Tuning a minibinder against a bacterial acetyltransferase

The starting design was a 67-residue minibinder that lay along the N-terminal part of an acetyltransferase from Alphaproteobacteria, pairing its own strands with the target's. All structures and outcomes described here came from computation, and none was measured in an experiment.

Target sequence: MDNVIIGDGACLSPFVTLTSNIRIGKCFHANLYSYVEHDCTIGDFVTLAPGAKVNGDITIGDNAYIGSGAVIRQGITIGSGATVGMGAVVVRDVPPEATVVGNPAKLLVKNKPESSI

Starting binder: DRYRRRLRITVGPPTGENGNTYTITVDTKKGTKNYNVNKDEAEKKIKESDDDDDDKVKVEMKVRLPQ

The binder's first strand made backbone hydrogen bonds with target Phe15, Val16 and Leu18, while its fifth strand followed the target from Asp2 to Leu12. Binder Lys62 added a salt bridge to target Asp8. Each candidate was made from the current lead, the best design so far, and compared with it.

The first candidate combined L7F and V11L. Binder Leu7 had nestled among target Asp2, Asn3, Val4 and Ser20, and binder Val11 against target Leu12, Ser13 and Pro14. The pair was predicted to be strongly deleterious. No reliable binding arrangement emerged, perhaps because one or both larger side chains crowded the paired backbones.

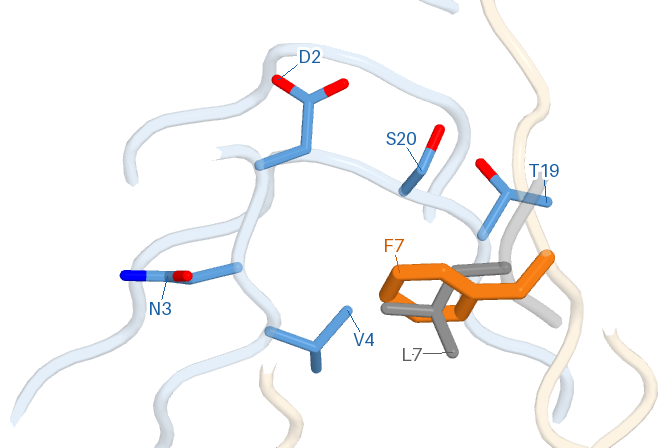
L7F near target Asp2, Asn3, Val4 and Ser20, with the old side chain in gray, the new one in orange and target residues in blue. Throughout, dashed lines are the polar contacts of just the one model drawn; the text goes by what most predictions agree on, which may be fewer bonds.

Next came R8F and Y22G, where binder Arg8 had rested on target Thr17 and binder Tyr22 on target Pro14. These replacements were predicted to be neutral, and the lead stayed. The phenylalanine reached target Thr19 as well as Thr17, while the glycine made no lasting contact, so a gain may have offset a loss.

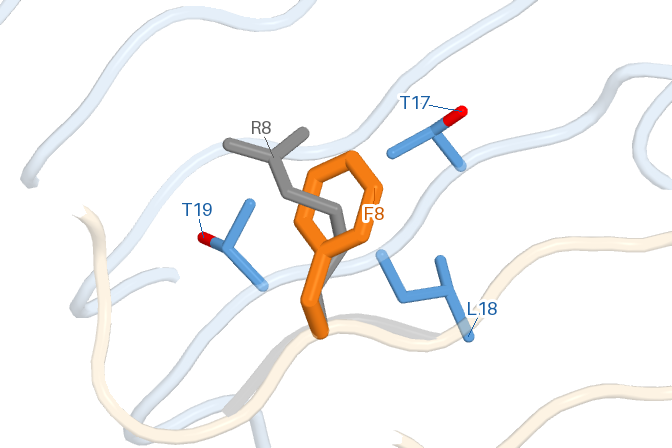
R8F beside target Thr17, Leu18 and Thr19.

K58R and M61R changed fifth-strand residues that had leaned on target Ile5 and Ile6, respectively. This candidate came out far behind in the prediction and could not be placed on the target with confidence. Putting a charged arginine against the hydrophobic target Ile6 was a plausible cause.

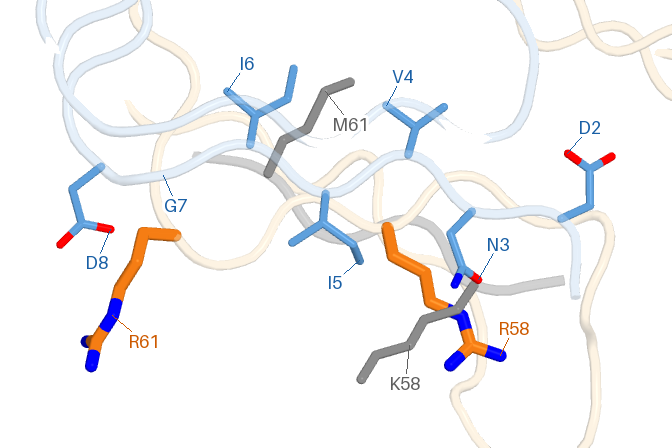
K58R and M61R laid onto the lead's pose, near target Ile5 and Ile6.

L7N altered the binder leucine beside target Val4, and R64K altered an arginine whose backbone bonded to target Ala10 and Leu12. The result was expected to be a weaker binder. Lysine preserved those bonds. Asparagine hydrogen-bonded to target Asp2 but gave up packing against Asp2, Asn3 and Val4, suggesting that a polar contact was a poor substitute for leucine's fit.

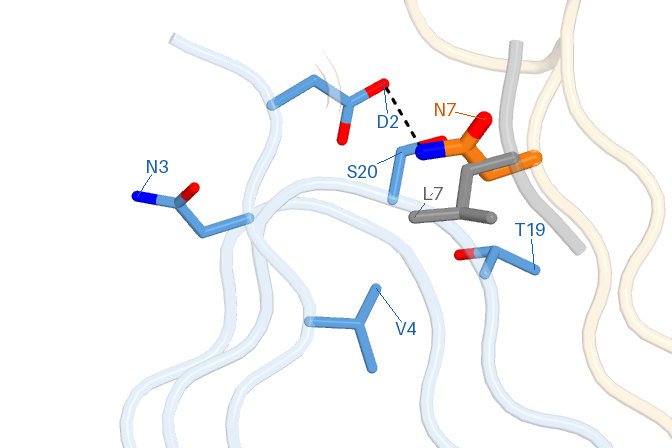
L7N among target Asp2, Asn3, Val4 and Ser20.

Another candidate paired K56V with R64Y. Binder Lys56 had lain against target Met1, and binder Arg64 had paired with target Ala10 and Leu12. The combination was predicted to be deleterious. The contact with target Met1 and the bonds to target Leu12 and Gly9 disappeared, as though the fifth strand had loosened at both ends.

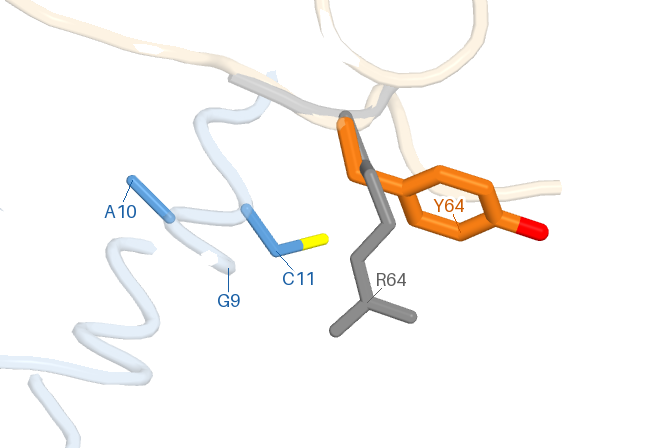
R64Y near target Gly9, Ala10 and Cys11.

R64Y was then combined with V59E, at a binder valine that only grazed target Val4. The prediction put this candidate far behind, with no dependable pose. Valine suits strands better than glutamate does, so its loss may have unsettled the binder's own structure.

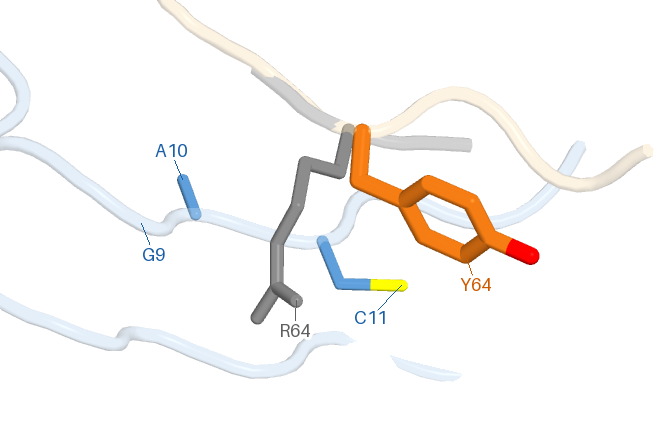
R64Y with target Gly9, Ala10 and Cys11 alongside.

E43H and M61Y replaced a binder glutamate that bonded to the backbone of target Gly9 and the methionine resting on target Ile6. Together they were predicted to be strongly deleterious. The binder's placement became uncertain, possibly because a rigid aromatic ring could not fit where flexible methionine had.

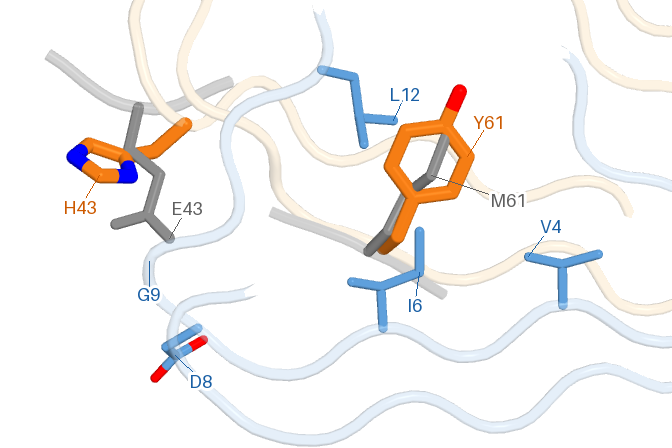
M61Y and E43H near target Ile6, Asp8 and Gly9.

M61I changed the same contact with target Ile6, while P66A removed a binder proline lying against target Ser13. This candidate came out behind in the prediction. Isoleucine still met target Ile6, but alanine merely brushed target Cys11, and the bonds to target Gly9 and Leu12 were lost. The proline's rigidity may have helped hold the strand's end in place.

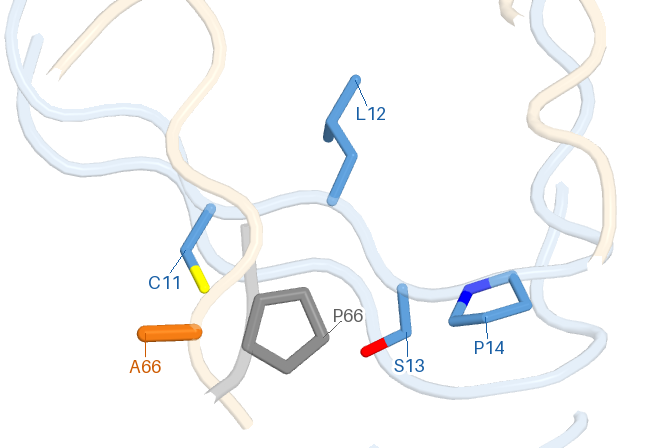
P66A beside target Cys11, Leu12 and Ser13.

E60K and M61E altered neighbors in the fifth strand. The backbone of binder Glu60 had bonded to target Val4 and Ile6, with binder Met61 covering the latter. A much weaker binder was expected. No convincing pose remained, again consistent with charge being unwelcome against target Ile6, although the charge reversal next door could also have mattered.

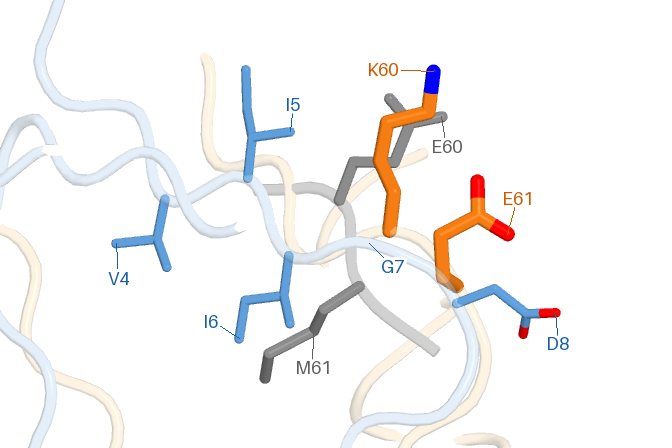
E60K and M61E along target Val4, Ile5 and Ile6.

Y3I changed a binder loop residue with no regular target partner, and Y22K changed the tyrosine on target Pro14. The pair was predicted to be deleterious. Lysine still touched target Pro14 and bonded to the backbone of target Leu12, but binder Arg64 lost its own bond to that leucine. The new interaction may have disturbed the strand pairing, even though binder Lys62 gained a backbone bond to target Ala10.

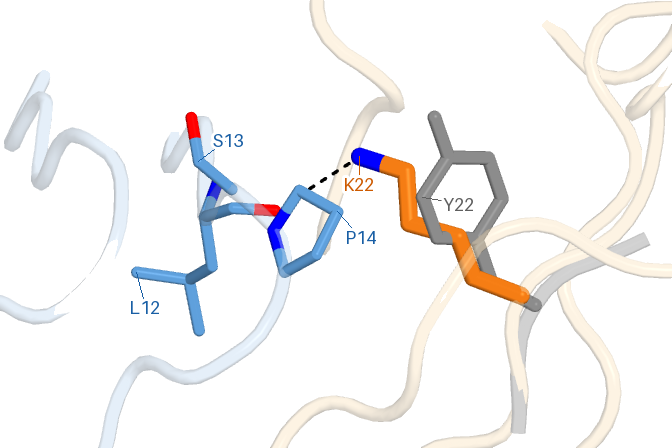
Y22K near target Leu12, Ser13 and Pro14.

Y3S, at the same free loop position, was tried with K58L. Binder Lys58 had lain on target Ile5 and made backbone bonds to target Asp2 and Val4. This candidate came out level in the prediction, so the starting design remained the current lead. Leucine kept all those contacts, suggesting that the lysine's charge was dispensable.

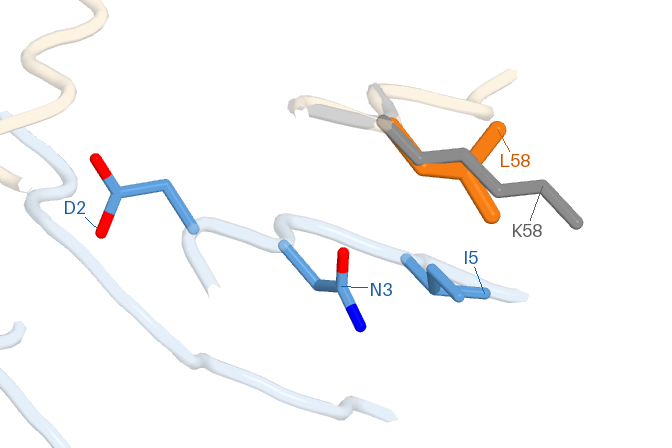
K58L beside target Asp2, Asn3 and Ile5.

K58L, facing target Ile5, appeared again with S49V, at a fourth-strand serine that had no lasting contact with the target. The combination was predicted to be beneficial and became the current lead. The contacts did not explain why: binder Leu58 kept only its backbone bond to target Val4, and other bonds to target Asp2 and Ser20 dropped away. Binder Val49 stayed off the interface, but valine's preference for strands may have steadied the fold.

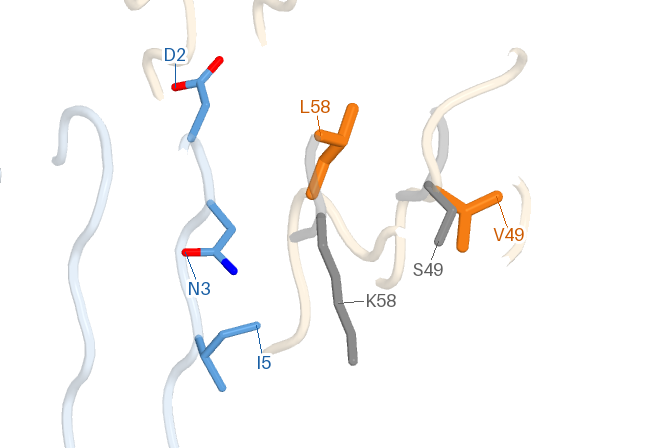
K58L and S49V, with target Asp2, Asn3 and Ile5.

On that background came R5T and E43P. Binder Arg5 had skimmed target Ser20, while binder Glu43 had bonded to target Gly9 but also sat near the negatively charged target Asp8. This candidate was expected to be a stronger binder, and both replacements were carried forward. Neither new residue held a steady contact, though binder Val57 gained a hydrogen bond to target Asn3. Relief of charge repulsion, or a stiffer loop, could account for the gain.

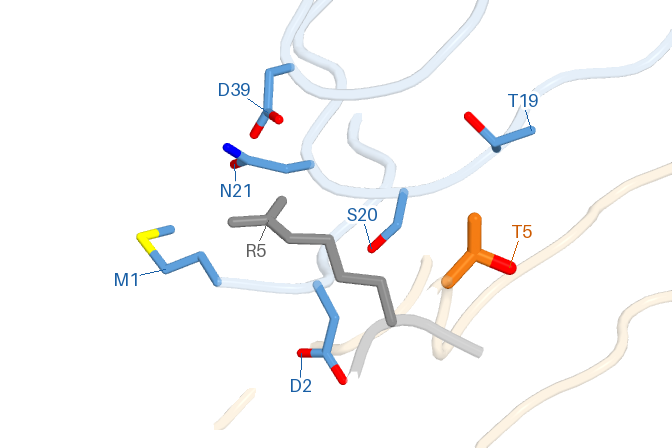
R5T in the neighborhood of target Asp2, Thr19 and Ser20.

L7M and P66D followed. In the current lead, binder Leu7 still sat among target Asp2, Asn3, Val4 and Ser20, and binder Pro66 touched target Cys11 and Ser13. The candidate fell far behind in the prediction. Methionine retained the leucine's partners, whereas aspartate lost target Ser13. That hinted at the proline's removal as the costlier change, without proving it.

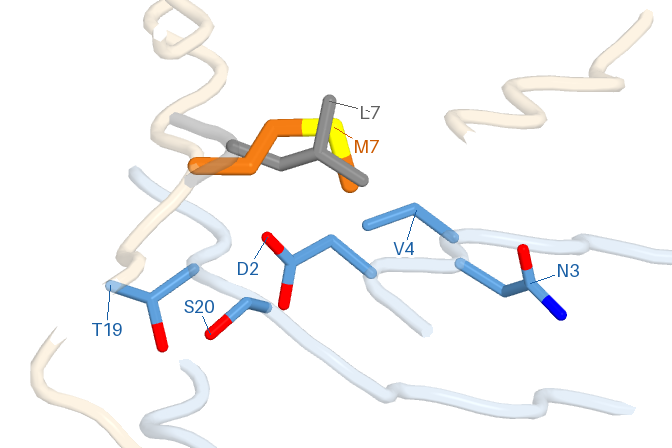
L7M among target Asp2, Asn3, Val4 and Ser20.

R2P and P43F changed binder loop residues that had no consistent target partners. They were predicted to be strongly deleterious. Neither new side chain engaged the target, and bonds to target Asp2 and Ser20 returned as the one to Asn3 vanished. The contacts offered no clear explanation.

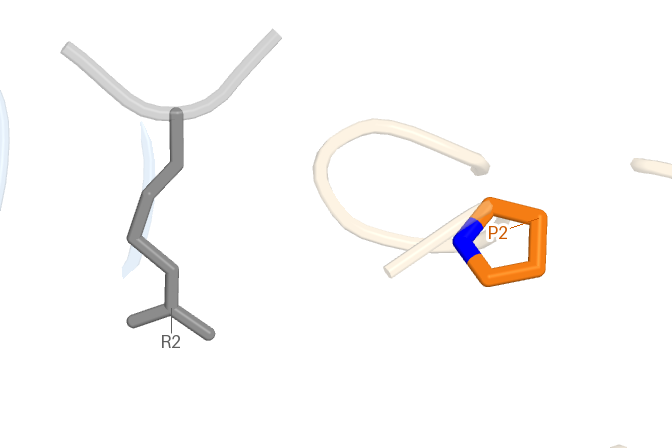
R2P with the earlier binder laid onto the new pose, and no target residue close enough to draw.

P43F was also paired with N38S, in the binder's third strand, where the asparagine likewise had no stable contact with the target. The outcome was expected to be a much weaker binder. This time phenylalanine reached target Gly9 while serine stayed clear, showing that an added contact need not mean a better design.

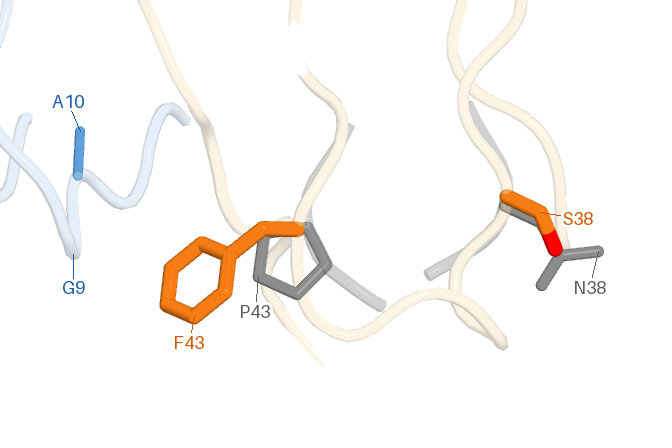
P43F and N38S, with target Gly9 and Ala10.

Another candidate joined P43F to R6H, at a binder arginine lightly touching target Asp2 and Ser20. It came out far behind in the prediction. Histidine kept those faint contacts, phenylalanine found no steady partner, and the bond to target Asn3 was lost. P43F was the common thread in these three setbacks, suggesting that the loop preferred proline, although the replacement was never tested alone.

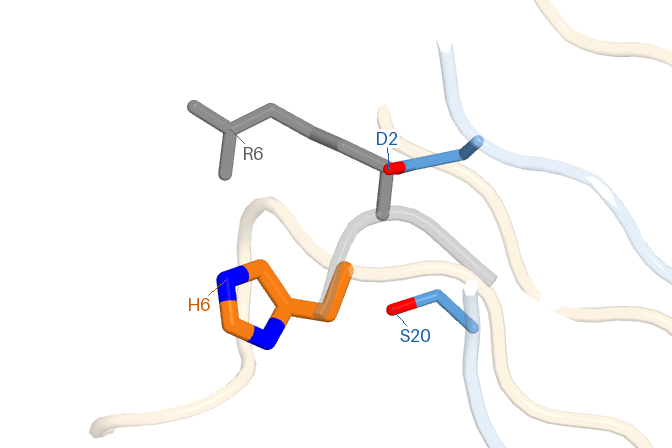
R6H near target Asp2 and Ser20.

L7R and I9L replaced binder residues that both touched target Val4, with binder Ile9 also making a backbone bond to target Leu18. The pair was predicted to be strongly deleterious. The binder shifted, putting the arginine on target Thr17 and the leucine on target Leu18, while binder Val63 left target Leu12. New contacts from binder Arg4 apparently could not make up for the lost hydrophobic packing.

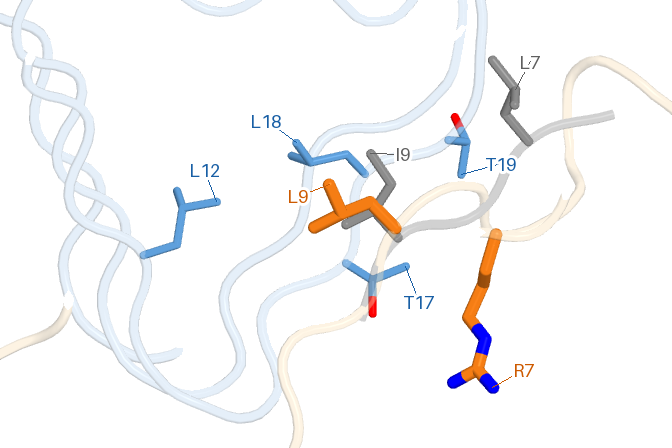
L7R and I9L with the earlier binder laid onto the new pose, near target Leu12, Thr17 and Leu18.

T5R restored the original arginine at a binder position that was off the interface, and L65M changed a leucine that brushed target Cys11 and Leu12. This candidate came out ahead in the prediction and became the current lead. The arginine made no lasting contact, and methionine touched as lightly as leucine had. Elsewhere, binder Tyr22 gained packing against target Leu12, and binder Lys56 and Leu58 regained backbone bonds to target Asp2, while the bond to target Asn3 was lost. The benefit may have come from a subtle resettling of the interface.

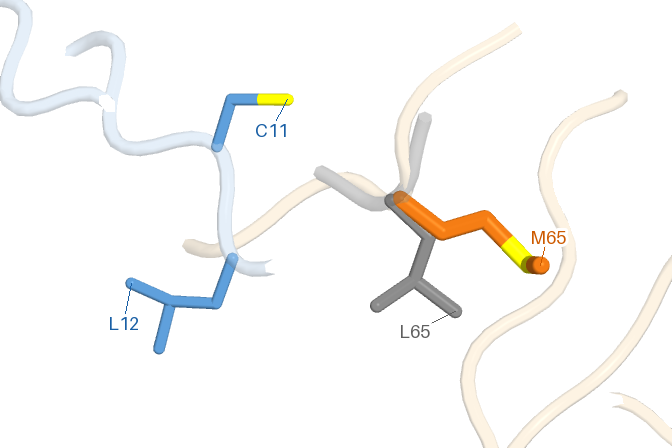
L65M beside target Cys11 and Leu12.

That candidate was the best overall, differing from the start by E43P, S49V, K58L and L65M. It came out far ahead of the starting design in the prediction, with a confidently modelled interface.

Final binder: DRYRRRLRITVGPPTGENGNTYTITVDTKKGTKNYNVNKDEAPKKIKEVDDDDDDKVLVEMKVRMPQ

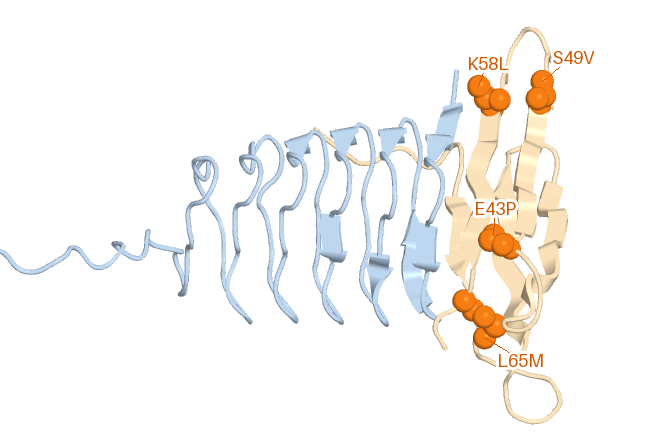
The whole final complex, with the target in pale blue, the binder in pale orange and the side chains that differ from the start as orange spheres.

For this target, the predictions favored backbone pairing along two stretches: binder Ile9 and Val11 with target Phe15, Val16 and Leu18, and the fifth strand with target Asp2, Val4, Ile6, Ala10 and Leu12. Moderately sized hydrophobic side chains accompanied that pairing. Binder Leu7 and Ile9 covered target Val4, binder Leu58 and Met61 met target Ile5 and Ile6, and binder Val11, Tyr22 and Val63 gathered around target Leu12. Binder Arg6 and Lys62 supplied positive charges opposite target Asp2 and Asp8.

Because replacements came in pairs, lessons about single positions remained inferences. The predictions favored keeping leucine at binder position 7, methionine at 61 and proline at 66, and seeking gains around that core, with proline at 43, valine at 49 and methionine at 65. They disfavored candidates with charged or aromatic side chains at binder positions 7 and 61, phenylalanine at 43 or tyrosine at 64, and those that loosened the backbone pairing at target Leu12.